Student: How does a small protein hold a surface where hydrophobic side chains and a strand's backbone lie among acids, lysines and histidines? The target is a DUF3783 domain-containing protein from Bacillota, and the binder is a 65-residue minibinder.

Target: MMKKQILLYNIKNRKRAMDIRRVLMPLKIRIKTISPEEFAHPIGYLLGLDGYEASDAPADACFFEDEMMVMAGFTSYDIDQVIHGFHKRRIQGIPLKAVVTPHNQEWTSYKLYGDLKKEHEKMTK

Starting binder: QRLLADLPHPRGKFLRDGNGEPYVIVFRQDKNGEPPSVIILDDPATIRKNRAKIEARIRELRAAA

Here is the predicted structure of the unmutated complex.
Amino acid sequence: MMKKQILLYNIKNRKRAMDIRRVLMPLKIRIKTISPEEFAHPIGYLLGLDGYEASDAPADACFFEDEMMVMAGFTSYDIDQVIHGFHKRRIQGIPLKAVVTPHNQEWTSYKLYGDLKKEHEKMTK
Amino acid sequence: QRLLADLPHPRGKFLRDGNGEPYVIVFRQDKNGEPPSVIILDDPATIRKNRAKIEARIRELRAAA
């Protein structure tokens, strides 16, 4: 159905980005780095799903700096393997992680970030 | 088999990877005007420090269903 993909946001340190890719590459999934000018686009557009178009909304209204990782087309086994890879290699996990759903694929990365951040804070503050 | 986002599931699960390190998957359903979401916490120190808050959130989500 949906192809396995990971979208990475705001992994600014070069070594950290390399370390994260080392965890993810054995899983043979498509990895995309999303830049800030793309944060206003629907997640479905970024994933290449049919029926989604790029947004013409101003990108500067949708900026965020926190790291985020978005996983599309994943089973629970795939989630476990990603998390195991981070733990095994002692690489600090990306705090904001989400799985794509039929609902949130219509959201922008900015909206997804806001929702994830709010939920994360409910469980960690 | 099925995608995680498409499966019926309890509102949250505490899990351990192959080496016994903890992670948590939290499931929010479309209820009370909140859209569905799947959130993952995988930092062991964060999970240990905040276990009660995580459990309370999961209970809250279960009660809202």
């Amino acid at each position: 159905m949906m192809k396995k993909q990971i979208l990475l946001y705001n992994i600014k340190n070069r070594k950290r980005a390399m370390d994260i890719r080392r965890v993810l590459m054995p899983l043979k999934i498509r990895i995309k780095t999303i830049s800030p000018e793309e944060f206003a686009h629907p997640i479905g557009y970024l994933l290449g799903l049919d029926g989604y178009e790029a947004s013409d909304a101003p990108a500067d209204a949708c900026f965020f700096e926190d790291e985020m990782m978005v996983m599309a087309g994943f089973t629970s086994y795939d989630i476990d393997q990603v998390i195991h890879g981070f733990h095994k290699r002692r690489i600090q996990g990306i705090p904001l992680k989400a799985v794509v759903t039929p609902h949130n694929q219509e959201w922008t990365s900015y909206k997804l970030y806001g929702d994830l951040k709010k939920e994360h804070e409910k469980m960690t503050k | 088999q099925r995608l995680l986002a498409d499966l019926p599931h309890p509102r949250g699960k505490f899990l351990r990877d192959g080496n016994g390190e903890p992670y948590v998957i939290v499931f929010r359903q479309d209820k009370n005007g909140e859209p569905p979401s799947v959130i993952i916490l995988d930092d062991p120190a964060t999970i240990r420090k905040n276990r009660a808050k995580i459990e309370a959130r999961i209970r809250e989500l279960r009660a809202a269903a």

Tutor: It has to cover the greasy parts while giving nearby polar groups suitable partners. All structures and outcomes here are model predictions, and none is an experimental measurement.

At the start, the binder's third strand pairs with the backbone of target V99. Binder Y23 and D17 face the target helix carrying D80, I83, H84 and H87, while binder R28, L41, I54 and R57 face the stretch from D115 to M123. Residues numbered above 65 are always the target's, and the rest are the binder's unless I say otherwise. Each design is compared with the parent, the best design so far.

Student: What does E21M/P22V/Y23N do to the starting binder?

Tutor: It comes out far behind in the prediction. On the second strand, Y23 hydrogen-bonds to target D80 and rests against I83, whereas the shorter asparagine keeps only I83. M21 still touches H87, V22 has no lasting contact, and the first helix loses its backbone bond to F74. Losing tyrosine's reach may matter, though the mutations are not separated.

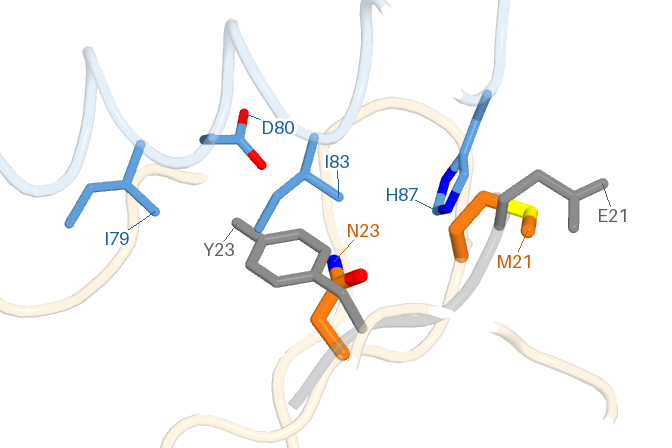
Y23N and E21M near target D80, I83 and H87, with old side chains gray, new ones orange and target residues blue. Only one of the repeated predictions is pictured each time, with dashes for its possible hydrogen bonds; the description keeps to bonds found in a majority of the models.

Student: And P10Q/N19S/P36L?

Tutor: This design comes out ahead and becomes the parent. In a loop, S19 hydrogen-bonds to target H84, which asparagine only grazed. L36, opening the third strand, keeps proline's contact with H103 and adds a backbone bond to N104, while neighboring P35 bonds to T101. Q10 makes no steady contact, and L4 loses its bond to F74. Replacing the rigid proline at 36 may let the backbone settle, but the credit belongs to the set.

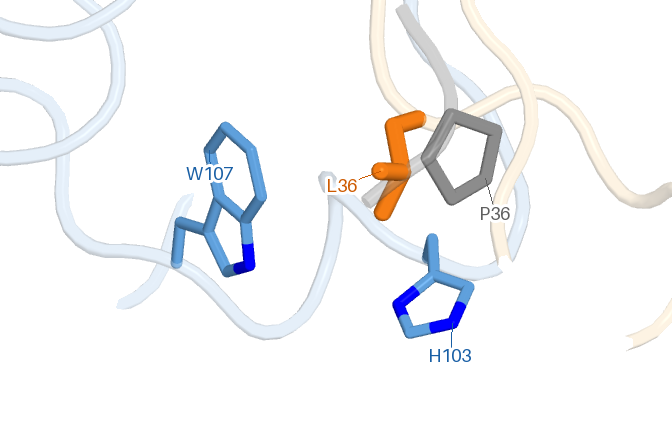
P36L beside target H103 and W107.

Student: What happens with D17S/P35S/N50M?

Tutor: The prediction puts it far behind, and the binder shifts on the target. D17, on the first strand, hydrogen-bonds to H84 and H87, but serine touches D80 instead. S35 loses the backbone bond to T101, and M50, in the second helix, trades T124 for M123. A carboxylate is a good partner for histidines, so its removal plausibly contributes.

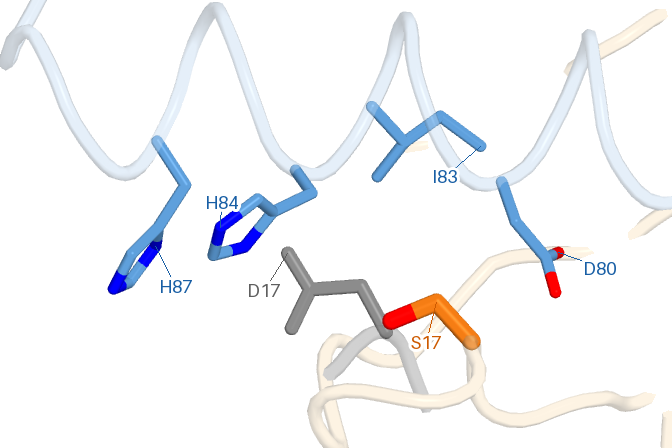
D17S with target D80, I83, H84 and H87.

Student: How does R28H/L36Q/N50E fare?

Tutor: It falls behind the parent. R28, on the second strand, forms salt bridges with target D115 and E119, which the shorter, mostly neutral histidine hardly reaches. Q36 adds a hydrogen bond to H103, and E50 stays against T124. The lost charge pairing is one possible cost, and the added bond does not rescue the design.

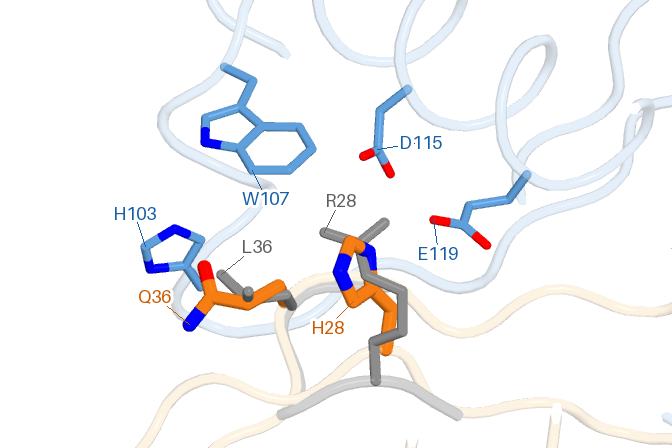
L36Q and R28H with target H103, W107, D115 and E119.

Student: What about Y23I/V26E/R28K?

Tutor: That comes out far behind. Lysine preserves the salt bridges, so suspicion falls on the other mutations. I23 has no hydroxyl for D80, and E26 gives up valine's contact with M123, a hydrophobic side chain that offers a carboxylate little. The backbone pairing between V38 and target V99 also disappears.

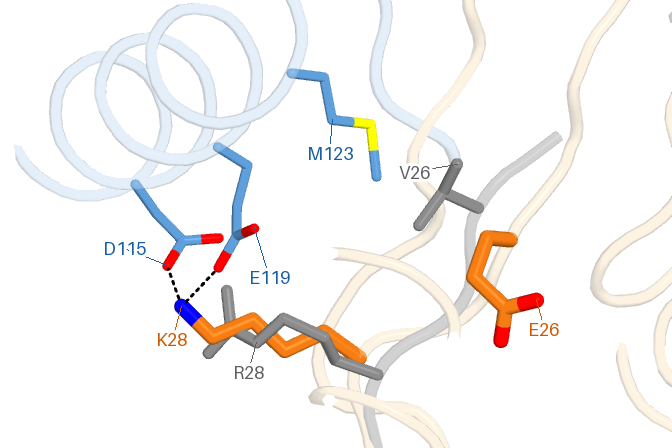
R28K and V26E near target D115, E119 and M123.

Student: Where does R2L/R16P/R57Y land?

Tutor: Behind the parent. In the second helix, R57 pairs with target E119, despite the like charge of K122 nearby. Tyrosine still lies against K122 and M123 but replaces the salt bridge with a neutral hydrogen bond, which may be worth less. L2 picks up the target's M1, and P16 skims D80 as arginine did, though proline could strain the first strand.

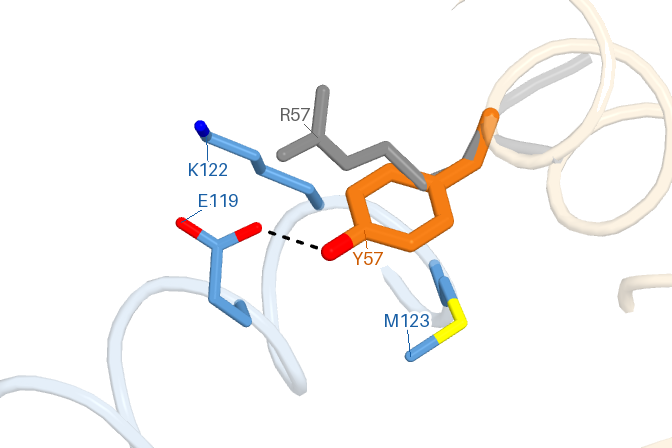
R57Y among target E119, K122 and M123.

Student: What comes of D30R/D42H/I54R?

Tutor: It ends up far behind, with no reliable placement on the target, so I can only describe what is removed. In the parent's loops, D30 hydrogen-bonds to H103 and D42 forms a salt bridge with K97, while helical I54 covers M123. Removing those acids and putting a charge against methionine could each hurt.

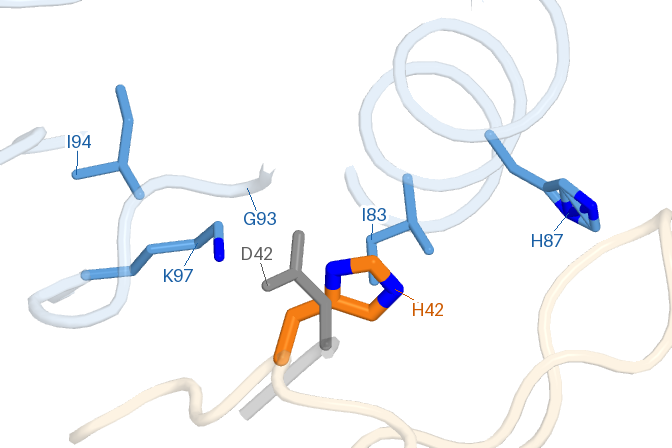
D42H with target I83, H87, I94 and K97.

Student: And L3A/R28I/I39V?

Tutor: It comes out about level, so the parent stays. A3 brushes S76 much as leucine did. On the third strand, V39 keeps L116 but loses E119. I28 touches E119 without any salt bridge, which suggests that a positive charge here is dispensable, at least in this combination.

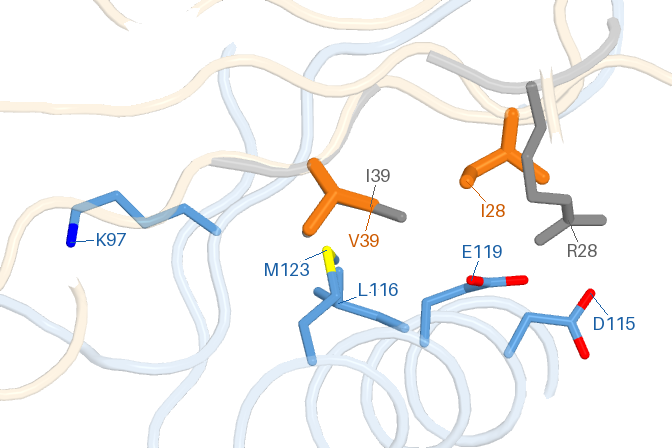
I39V and R28I near target D115, L116 and E119.

Student: How about E21I/L36Y/I54Q?

Tutor: The prediction leaves it far behind and finds no dependable binding position. The mutations replace E21 beside H87, enlarge the side chain beside H103, and put a polar amide where I54 covers M123. Like I54R, this design hints that M123 prefers a hydrophobic neighbor, although neither isolates position 54.

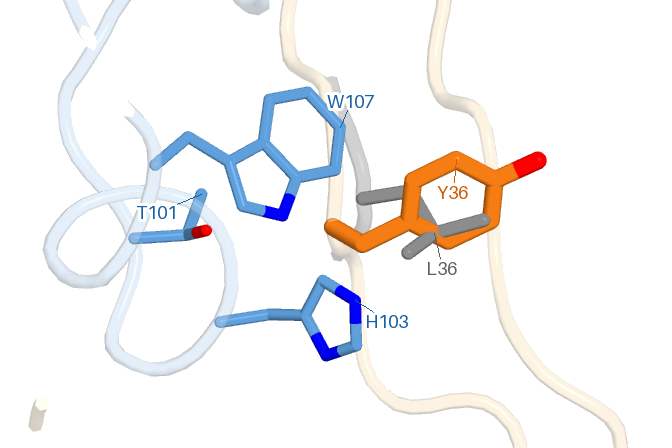
L36Y near target T101, H103 and W107.

Student: What does D17E/E21D/R28Y give?

Tutor: A design far behind the parent, sitting differently on the target. D21 gains a hydrogen bond to H87, and Y28 bonds to E119 in place of the salt bridges. E17 keeps its charge yet loses H84 and H87, and S19 lets go of H84 too. I infer that position 17 depends on length as well as charge.

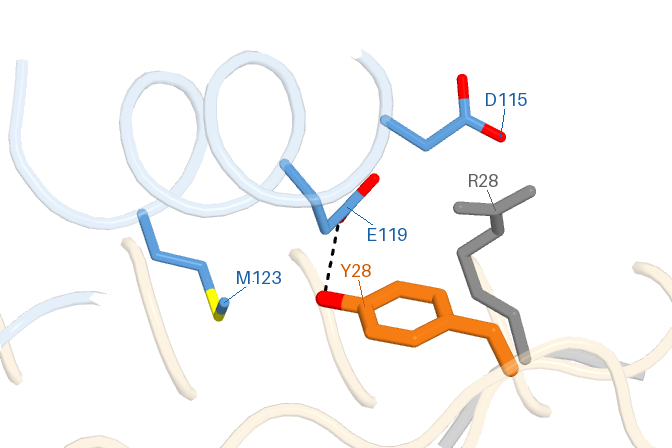
R28Y near target D115, E119 and M123.

Student: What is the result of Y23D/L41A/N50V?

Tutor: It comes out far behind, and its placement is too uncertain to read contacts from. Aspartate would bring a negative charge toward target D80, where tyrosine offers a hydrogen bond. Alanine removes most of the side chain with which L41 covers H120 and M123, and valine replaces the asparagine beside T124. Repulsion and lost packing are both plausible causes.

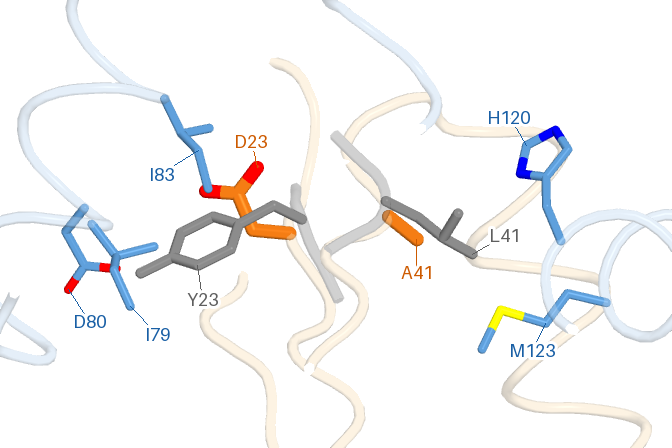
Y23D and L41A with target D80, I83, H120 and M123.

Student: And L3F/D43E/R57L?

Tutor: This one is behind in the prediction, despite new contacts. F3 reaches S76 and I79 from the first helix, and E43, previously without a steady partner, bonds to the backbone of G93. L57 keeps K122 and M123 but cannot pair with E119. As with tyrosine, losing the charge at 57 may be the cost.

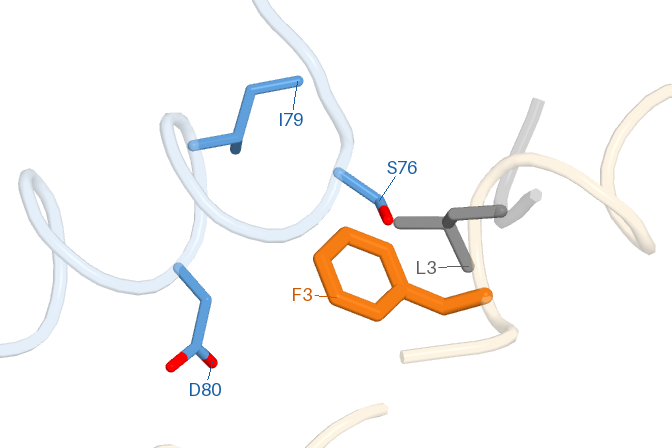
L3F beside target S76, I79 and D80.

Student: How does S19P/P22T/R28Q compare?

Tutor: It comes out behind. Proline lacks the hydroxyl of serine and loses the bond to H84, while D17 and E21 slip away from H87. T22 only grazes I83, and Q28 gives up the salt bridges. Since the design with I28 holds level without them, the disturbed histidine contacts seem the likelier explanation.

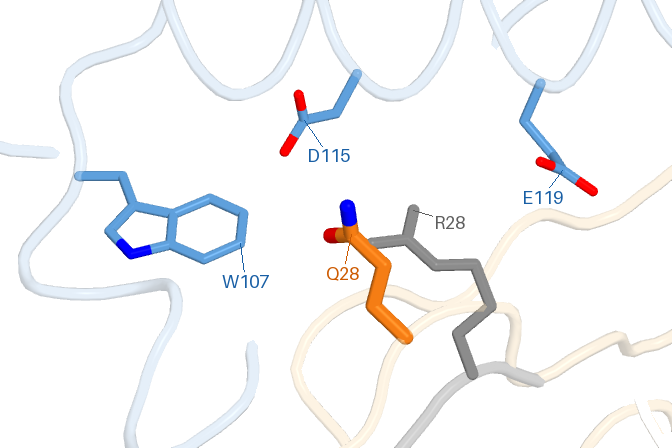
R28Q near target W107, D115 and E119.

Student: What about Y23L/S37T/V38I?

Tutor: The prediction places it behind the parent. On the third strand, T37 gains W107, and I38 adds T101 while staying paired with V99. L23, however, keeps I83 and loses D80. Asparagine and isoleucine show the same pattern, so I suspect this position needs both a nonpolar surface and a far-reaching donor.

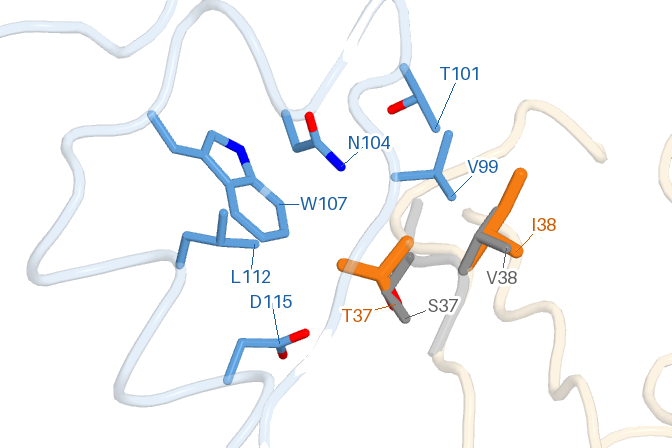
V38I and S37T near target V99, T101, N104 and W107.

Student: What happens with P35I/S37N/I39V?

Tutor: It comes out ahead and is carried forward as the parent. S37 scarcely reaches target N104 and D115, whereas asparagine hydrogen-bonds to them and leans on W107. Its longer amide, able to donate and accept, seems well suited to that polar spot. I35 retains the T101 contacts, and V39 stays against L116 and E119. Elsewhere L3 gains I79, while R28 loses its bridge to E119 and L36 its bond to N104. N37 is the most visible gain, but it is not tested alone.

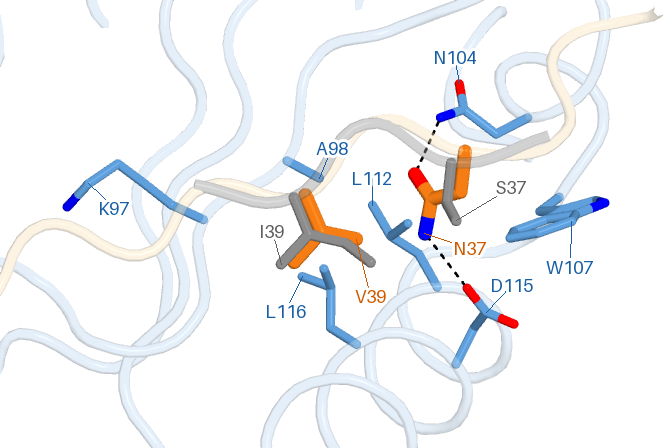
S37N and I39V with target N104, W107, D115 and L116.

Student: From that parent, what does L3A/E21N/V38I do?

Tutor: The prediction shows no clear change. L3 now lies against T75, S76, I79 and V99, and alanine gives up nearly all of that. N21 keeps H87, and I38 again adds T101. Either the leucine contacts are worth little or gains elsewhere offset them.

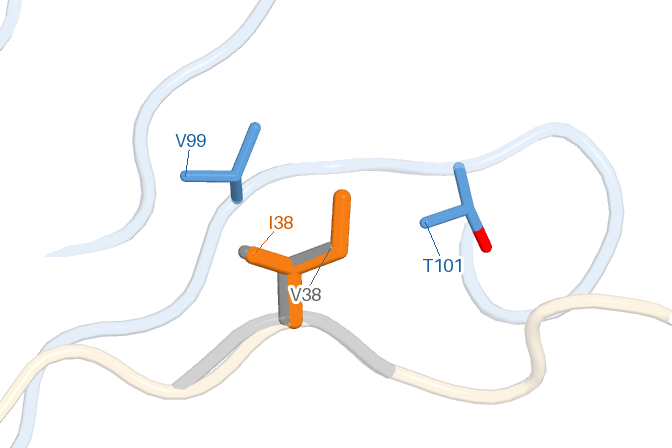
V38I beside target V99 and T101.

Student: And L3A/V38I/L41M?

Tutor: It is about level too, and the parent is kept. A3 has no lasting contact, and I38 touches V99 and T101. M41 loses H120 but still covers M123, suggesting that another sizable hydrophobic side chain can stand in for leucine.

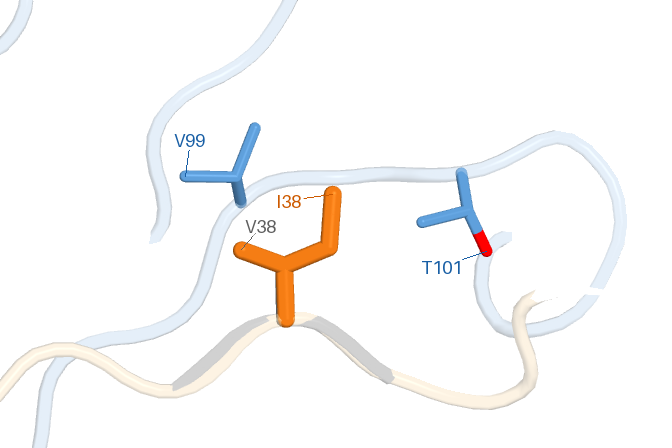
V38I with target V99 and T101.

Student: How does D17E/E34M/L41T turn out?

Tutor: Behind the parent. E17 again loses H84 and H87, and M34, in a loop, cannot keep glutamate's hydrogen bond to H103. T41 touches M123 but not H120. Methionine also misses H120 in a level design, so threonine's smaller, more polar side chain or the lost histidine bonds are likelier causes.

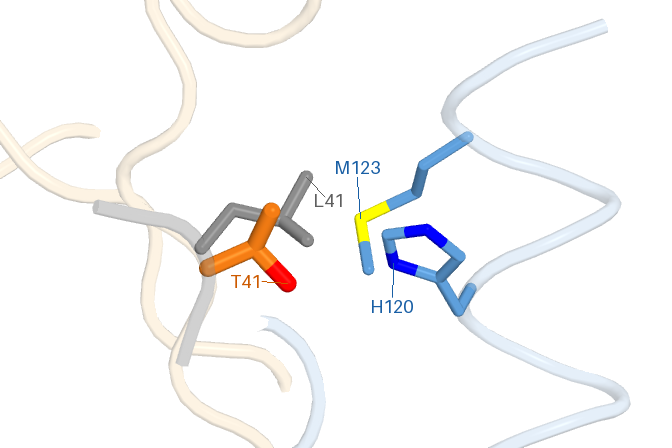
L41T near target H120 and M123.

Student: What does Q1M/S19D/N50Y do?

Tutor: It comes out far behind in the prediction. M1 at the binder's tip loses a faint contact with G73, Y50 trades T124 for M123, and L3 leaves S76, I79 and V99. Yet D19 hydrogen-bonds to H87 as well as H84. The contacts do not readily explain so large a drop.

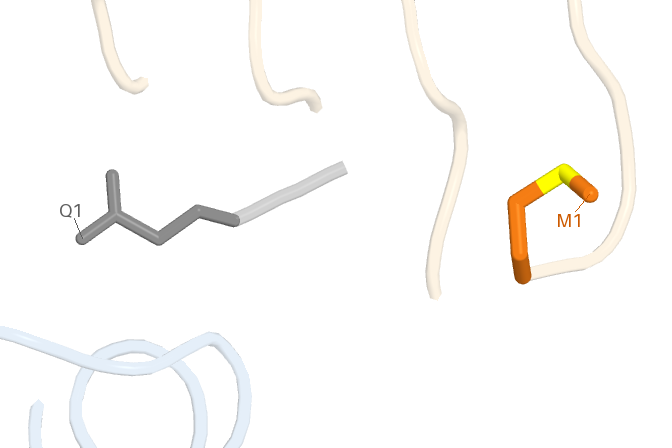
Q1M, with the old binder laid onto the new pose and no target residue close enough to draw.

Student: Which design is best overall?

Tutor: The one combining P10Q/N19S/P36L with P35I/S37N/I39V. It comes out far ahead of the start in the prediction, with a confidently modelled interface, though whether it really binds is unknown.

Final binder: QRLLADLPHQRGKFLRDGSGEPYVIVFRQDKNGEILNVVILDDPATIRKNRAKIEARIRELRAAA

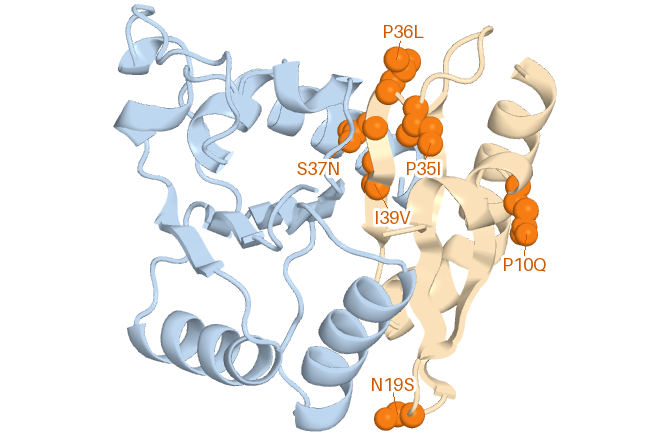
The final complex, with the target pale blue, the binder pale orange and side chains that differ from the start as orange spheres.

Student: So what does this target want from a binder?

Tutor: The predictions favor a central strand whose backbone pairs with target V99 and K97 through binder positions 38 and 40, with nonpolar side chains from 38 to 41. Beside it, they favor asparagine at 37 for N104 and D115, and aspartate at 42 for K97.

On one flank, they favor tyrosine at 23 for D80 and I83, with short polar groups, D17 and S19, for the target histidines. On the other, they favor hydrophobic cover for M123 from V26, I54 and leucine or methionine at 41, plus arginine at 57 for E119. Position 3 tolerates alanine, and 28 can do without its charge, though most designs that change it fall behind.

The predictions argue against shortening Y23, lengthening D17, shrinking L41, replacing N50 or putting polar groups at 26 and 54. Because mutations always arrive in groups, each preference is an inference, and an added contact alone is no promise of stronger predicted binding.